The target was the tRNA threonylcarbamoyladenosine biosynthesis protein TsaE from Pseudomonadota: MAVVAQYDCFLADEAATLNLGQALAAHLAAPLVVWLEGDLGAGKTTLVRGLLRGLGHHGAVKSPTYALVESYRPPNNSMEINHFDLYRFTHPDEWVDAGLDELFHPEAVCLIEWPQQGGSHVPAADLRLALSHAEPGRQLTLSAHSAHAAACLHPLDLSIWQK

The starting binder was a 118-residue nanobody, numbered here sequentially along the chain: QVQLQESGGGLVQAGGSLRLSCAASAAIFKNYPLGWYRQAPGKERAAAAAALSDDKTWAADSVKGRFTISRDNAKNTVYLQMNSLKPEDTAVYYCAAYLGGGGFNQYWGQGTQVTVSS

Here is the predicted structure of the unmutated complex.
């Protein structure tokens, strides 16, 4: 499916990344597959932390590099949030061996770091969040690949991050 | 067995209106977002409109202000009201249920032809 909608944002610092994640939280709706793209240290996990904070989660949020997935059911929301990190995959079939398909269901929003490591087993993105270096901060591109992902992003006011 | 069924297509003059219907099974309507896609001759299938709920809807820029998506929860039906139709709106219109697991993981209806004459 081609890109249905795309937005570009500039993130001056970690606080901007957290705040954008928090803004996204109000507009995401299950089921949704989100790919988080970018190099180590690009801010992917910081974006997830902001998102979970916006849904009322107050505990620690770290990338589940060894556990592969960490699941959250934040207060005040019926959505299940499944945060994946596939960085340590040595072969895509580890996806099947770990039974990760079971975490994709009508109440789930799945946030996937390093989706390329799972090859064709990883569900295609509804929403791609791509972080890259930009002087003096980070560029974020939000790309919707389905009509319902575009519907999630449509009411989001990104103007403060587009200056 | 029958999951999505479109109806309401046809031939209409430019400036006219049509309402498409997509009747969904109860399981599909309850659990999955529904949307409308269209495929014009020689083009790829493109998203036209989506409804996450009664209050959370979206329409593509090319049809914004002219097409309105709505839901009838009692009938498990989604509608696409198409006003001010133009010849470039000529396409096969598909209802689709997003099953999760990415943009290609959709259950598609069989499609209904809309033809807008000059």
């Amino acid at each position: 499916m081609a890109v249905v909608a795309q937005y570009d944002c500039f993130l001056a610092d970690e606080a901007a990344t957290l705040n954008l994640g928090q803004a996204l939280a109000a507009h995401l709706a299950a089921p949704l597959v989100v790919w988080l793209e970018g190099d180590l240290g690009a801010g992917k996990t910081t974006l997830v932390r902001g998102l979970l904070r916006g849904l009322g989660h107050h505990g620690a949020v770290k990338s589940p590099t060894y556990a592969l997935v960490e699941s959250y059911r934040p207060p005040n929301n019926s959505m299940e949030i499944n945060h994946f990190d596939l960085y340590r995959f040595t072969h895509p079939d580890e996806w099947v061996d770990a039974g990760l398909d079971e975490l994709f269901h009508p109440e789930a929003v799945c946030l996937i770091e390093w989706p390329q490591q799972g090859g064709s087993h990883v569900p295609a993105a509804d929403l791609r969040l791509a972080l890259s270096h930009a002087e003096p901060g980070r560029q974020l591109t939000l790309s919707a690949h389905s009509a319902h992902a575009a519907a999630c992003l449509h009411p989001l006011d990104l103007s403060i991050w587009q200056k | 067995q029958v999951q999505l069924q479109e109806s309401g297509g046809g031939l209409v003059q430019a400036g006219g209106s049509l309402r498409l219907s997509c009747a969904a099974s109860a399981a599909i309507f309850k659990n999955y977002p529904l949307g409308w896609y269209r495929q014009a001759p020689g083009k790829e299938r493109a998203a036209a409109a989506a409804a996450l709920s009664d209050d959370k809807t979206w329409a593509a820029d090319s049809v914004k202000g002219r097409f309105t998506i709505s839901r009838d929860n009692a009938k498990n039906t989604v509608y696409l009201q198409m006003n001010s139709l133009k010849p470039e709106d000529t396409a096969v219109y598909y209802c689709a249920a997003y099953l999760g697991g990415g943009g290609f993981n959709q259950y598609w209806g069989q499609g209904t032809q809309v033809t807008v004459s000059s």

The site on TsaE combined a helical stretch from Ala147 to His154, the strand residues Val4, Leu32 and Val33, and loops carrying Met1, Pro31, Phe104, Pro106, Ala124 and Asp126. Much of this surface was nonpolar. All structures and effects on binding were computed rather than measured, and may be mistaken.

Each design was made from the template, the best binder so far. The first changed tyrosine 98 to lysine in CDR3. The tyrosine had no assignable partners, because the starting nanobody could not be placed reliably on TsaE. Computed binding stayed about level, and the mutation was not kept. The lysine formed no consistent contact with the target.

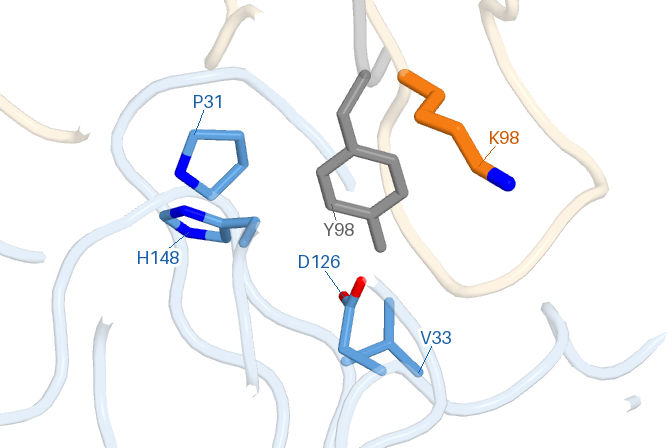
Tyrosine 98 (gray) to lysine (orange), with target residues Pro31, Val33, Asp126 and His148 in blue. These views use one predicted model apiece and draw its polar contacts as dashes; the discussion ignores those that don't recur across predictions.

The next design changed the same residue, tyrosine 98, to isoleucine. It underperformed the template in silico, and its placement was uncertain. Losing a polar aromatic side chain may have mattered, but no contacts could confirm this.

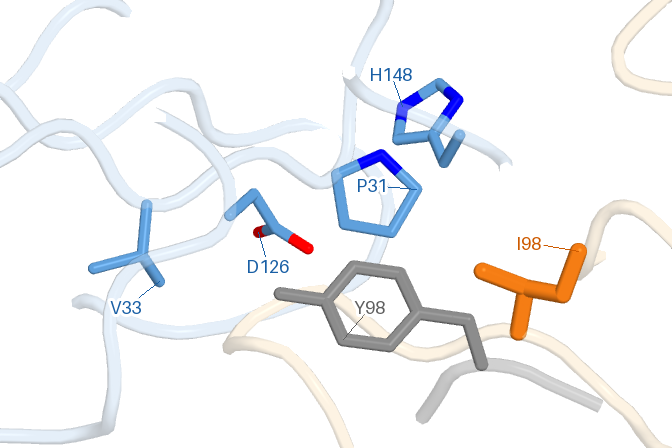
Tyrosine 98 to isoleucine, with target Pro31, Val33, Asp126 and His148.

In CDR1, mutating proline 33 to histidine replaced another residue with unknown partners. Computed binding went down. No dependable binding mode emerged, although removing proline's backbone constraint could have loosened the loop.

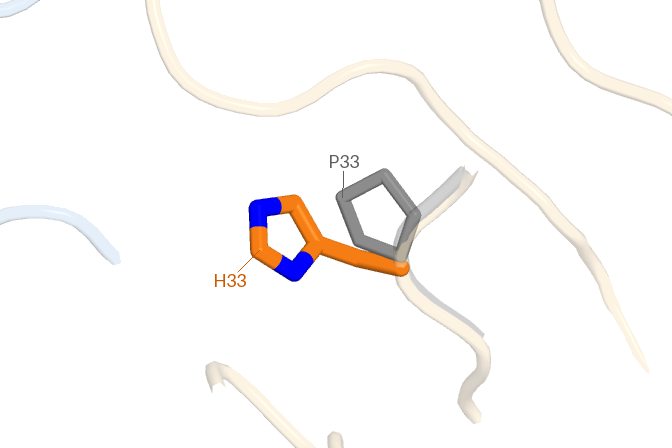
Proline 33 to histidine, with the old binder superposed on the new pose and no target residue near enough to draw.

Changing proline 33 to valine put a nonpolar residue of similar size at that position. This design also underperformed in silico and lacked a reliable orientation, suggesting that size and hydrophobicity alone could not replace the proline ring.

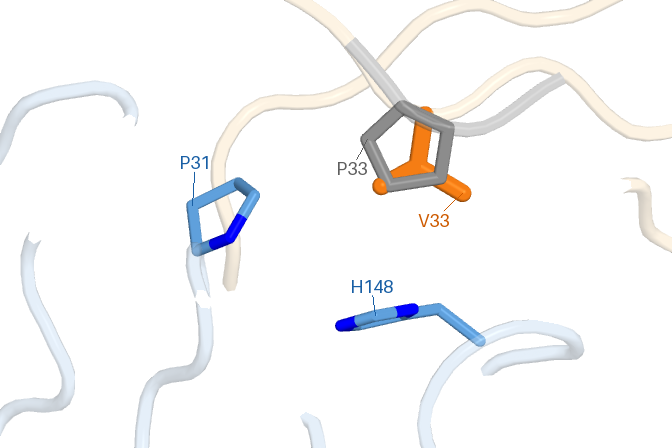
Proline 33 to valine, beside target Pro31 and His148.

In CDR2, tryptophan 58 to isoleucine exchanged a broad aromatic ring, its contacts still undefined, for a branched aliphatic group. Computed binding fell. The complex remained unresolved, so a loss of packing surface was only a possible explanation.

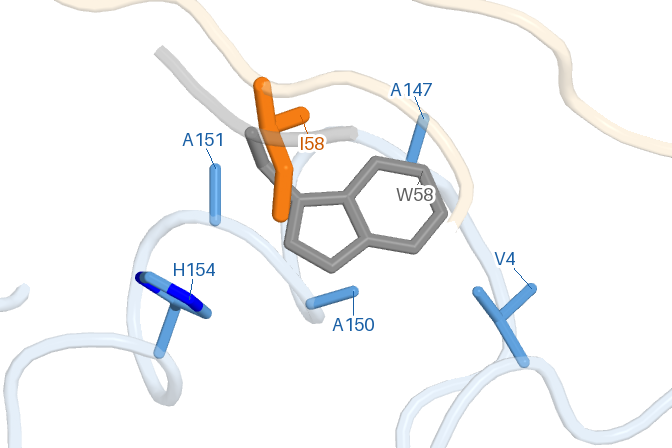
Tryptophan 58 to isoleucine, with target Val4, Ala147, Ala150, Ala151 and His154.

Mutating tryptophan 58 to leucine replaced the same ring with a differently branched side chain. The design underperformed in silico, again without a trustworthy placement. Together, these results suggested that the size or flatness of the indole mattered, and the starting sequence remained the template.

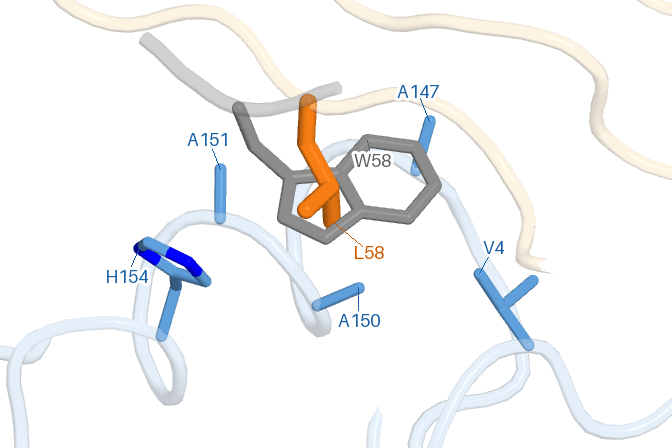
Tryptophan 58 to leucine, with target Val4, Ala147, Ala150, Ala151 and His154.

Glycine 102 to alanine added a methyl group at a CDR3 position with no established contacts. Computed binding went up sharply, and this design became the template. Binder Ala102 only grazed target Phe104, which seemed too little to explain the gain. Alanine allows fewer backbone conformations than glycine and may have steadied the loop in a shape suited to the site.

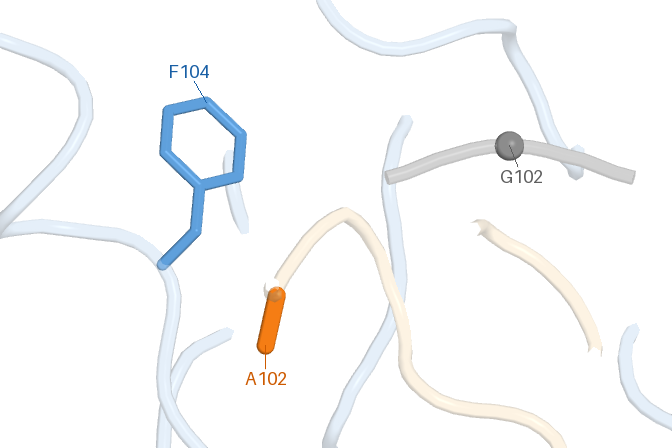
Glycine 102 to alanine near target Phe104, with the old binder superposed on the new pose.

With Ala102 in place, the binder's own phenylalanine 104 was mutated to proline. This CDR3 phenylalanine had made no lasting contact with TsaE. The design outperformed the template in silico by a wide margin and replaced it. Binder Pro104 had no regular partner either, so direct contacts did not explain the result. Further stiffening of CDR3 was a plausible cause.

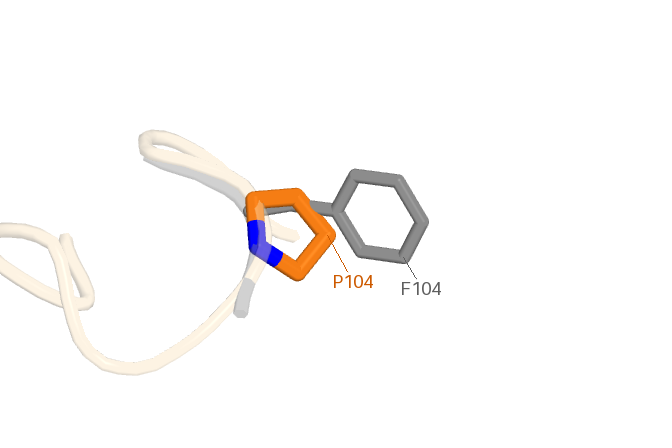
Binder phenylalanine 104 to proline, with no target residue close enough to show.

Leucine 99 to arginine introduced a charge where CDR3 had lightly brushed target Pro31. Computed binding went down. The arginine made the same marginal contact, but binder Tyr98 lost its packing against target Leu32 and its hydrogen bond to the backbone of target Val33. Binder Asn105 also lost its hydrogen bond to the backbone of target Ala124. The longer, charged side chain probably disturbed the surrounding loop.

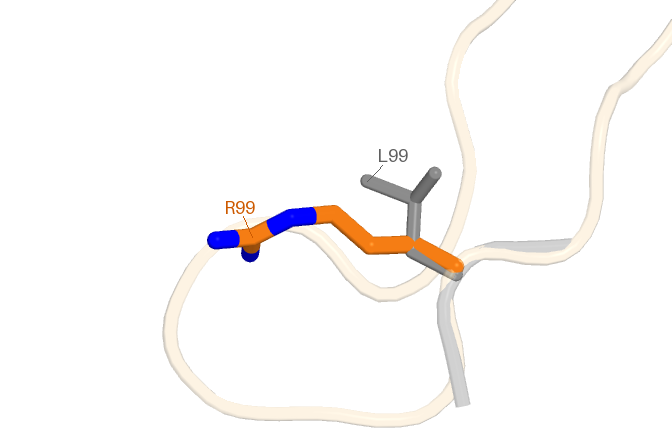
Leucine 99 to arginine, with no target residue within drawing distance.

Alanine 50 to serine added a hydroxyl to a CDR2 residue that rested against target Ala147. Computed binding was essentially unchanged, and the template kept its alanine. Serine packed against the same partner, apparently small enough to fit but gaining no hydrogen bond to the target.

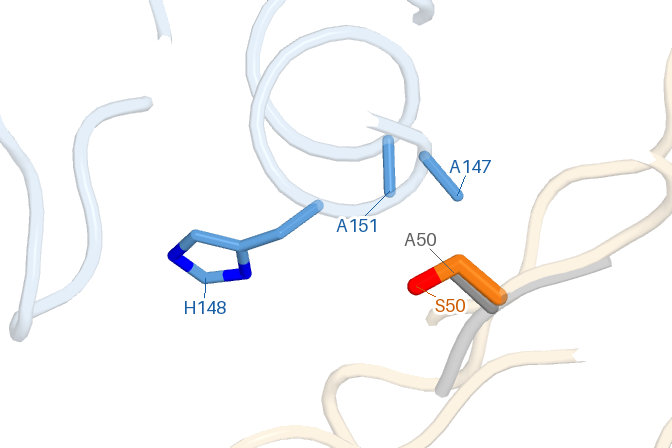
Alanine 50 to serine, with target Ala147, His148 and Ala151.

Proline 33 to glycine removed a ring that, in this template, lay against target Pro31 and His148. Computed binding dropped steeply. Glycine retained only a faint contact with His148, so the mutation probably cost both nonpolar packing and rigidity in CDR1.

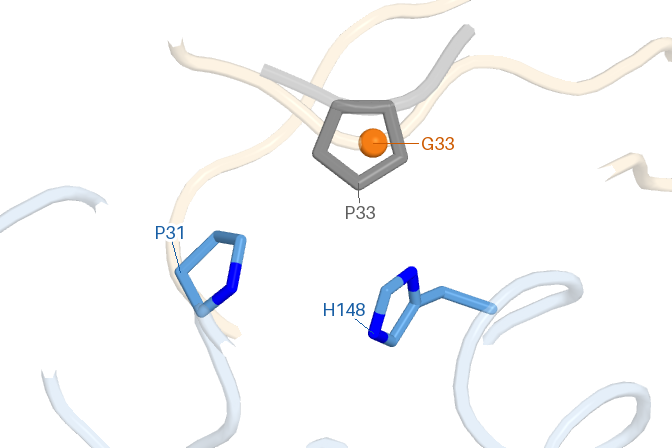
Proline 33 to glycine, with target Pro31 and His148.

Another design changed tyrosine 98 to histidine. The tyrosine had packed against target Pro31, Leu32, Asp126 and His148, and had formed hydrogen bonds to Asp126 and the backbone of target Val33. The design outperformed the template in silico and was carried forward. Histidine gave up the Leu32 and Val33 contacts, kept the others, and gained a hydrogen bond to the backbone of target Pro31. Its smaller ring, whose nitrogens can donate or accept hydrogen bonds, may have better matched the spacing between that backbone and the acidic Asp126.

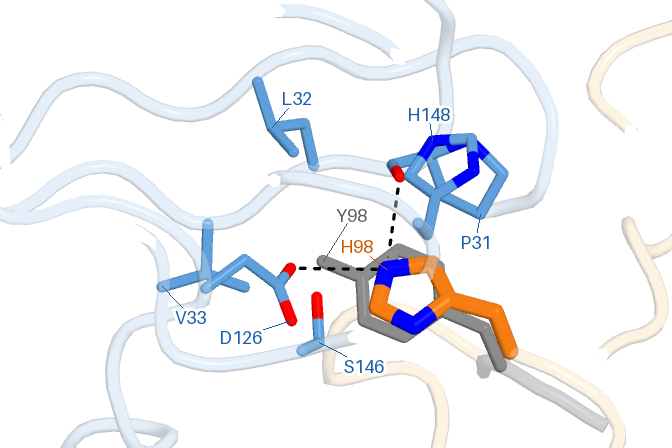
Tyrosine 98 to histidine, among target Pro31, Leu32, Val33, Asp126, Ser146 and His148.

Proline 33 to glycine was then repeated on the His98 template, where the proline still met target Pro31 and His148. The design strongly underperformed in silico. Glycine again scarcely reached His148, and binder Asn105 lost its packing and backbone hydrogen bond with target Ala124. The effect of this CDR1 mutation thus appeared to spread to CDR3.

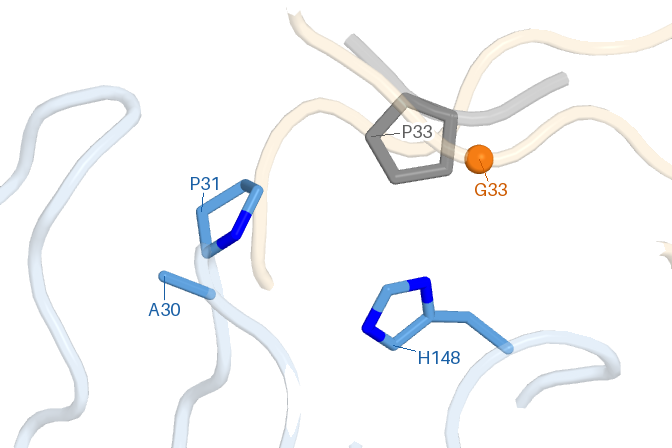
Proline 33 to glycine, with target Ala30, Pro31 and His148.

Proline 33 to arginine placed a long, charged side chain at the same contact with target Pro31 and His148. Computed binding went down markedly, and the nanobody could no longer be positioned with confidence. Arginine was probably too bulky and polar for this spot, and it lacked proline's restraint on the backbone.

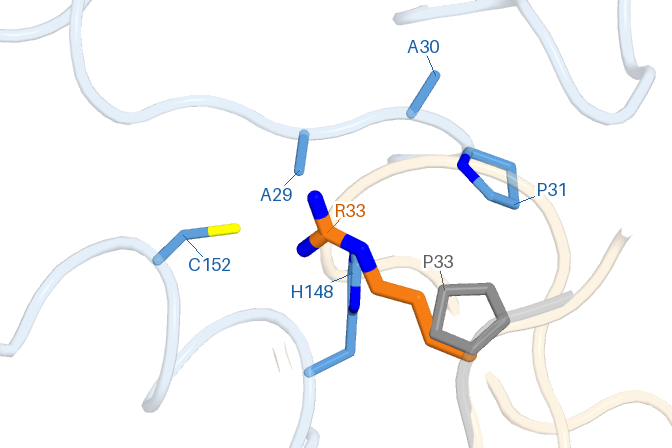
Proline 33 to arginine, with the variant superposed on the earlier pose beside target Ala29, Ala30, Pro31, His148 and Cys152.

Histidine 98 to asparagine substituted an amide for the ring that packed against target Pro31, Asp126 and His148 and hydrogen-bonded to Asp126 and the Pro31 backbone. In silico, the design underperformed by a large margin. Asparagine made only glancing contact with Pro31 and preserved none of the hydrogen bonds. Polarity alone seemed insufficient, perhaps because the ring supplied the reach and packing that held the polar atoms in place.

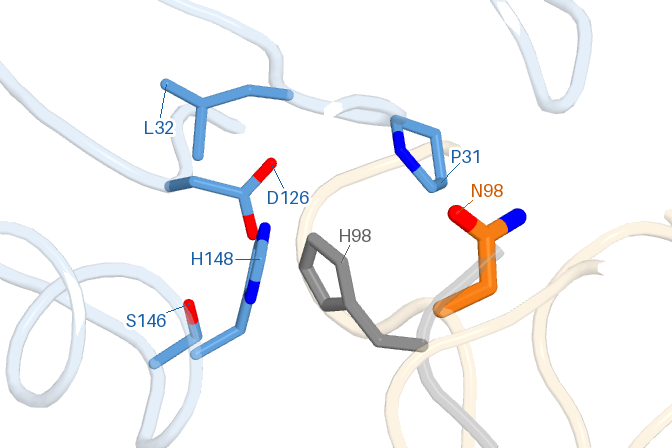
Histidine 98 to asparagine, with target Pro31, Leu32, Asp126, Ser146 and His148.

The best design overall combined glycine 102 to alanine, phenylalanine 104 to proline and tyrosine 98 to histidine. It far outperformed the starting nanobody in silico and had a confidently predicted interface.

Its sequence was: QVQLQESGGGLVQAGGSLRLSCAASAAIFKNYPLGWYRQAPGKERAAAAAALSDDKTWAADSVKGRFTISRDNAKNTVYLQMNSLKPEDTAVYYCAAHLGGAGPNQYWGQGTQVTVSS

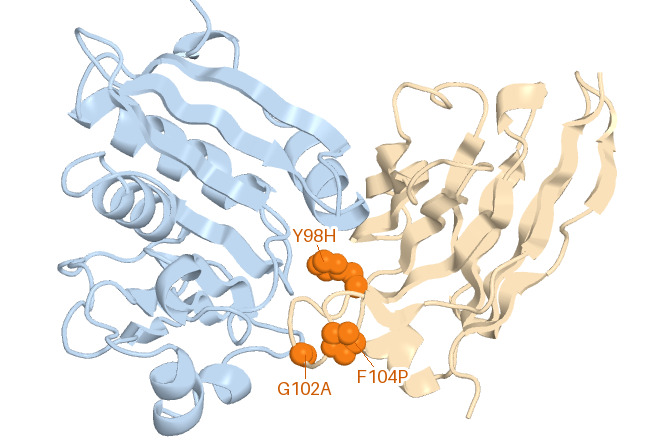
The final complex, with TsaE in pale blue, the nanobody in pale orange and the side chains that differ from the start as orange spheres.

Taken together, the predictions favored a binder that engaged target Pro31 and His148 with compact rings. At binder position 33 this meant proline, which outperformed histidine, valine, glycine and arginine in silico. At position 98 it meant an aromatic side chain able to hydrogen-bond to target Asp126 and the nearby backbone, with histidine preferred to tyrosine. Binder Trp58, favored over smaller aliphatic residues, covered target Val4, Ala147, Ala150, Ala151 and His154 in the final model, while binder position 50 accepted either alanine or serine against target Ala147.

Other modelled contacts were not tested by mutation. Binder Tyr37 and Asn105 hydrogen-bonded to the target backbone at Ala147 and Ala124, respectively, and binder Ala47 and Leu52 lay against the target helix. Binder Asn31 and Tyr32 met target Pro106, and binder Tyr37 and Trp108 met target Met1.

The largest predicted gains came from alanine at binder position 102 and proline at 104, which made little or no contact and probably acted through the shape of CDR3. The predictions therefore favored keeping these restraining residues, and disfavored arginine at binder position 99, replacement of the proline at 33, isoleucine or leucine at 58, and isoleucine or asparagine at 98.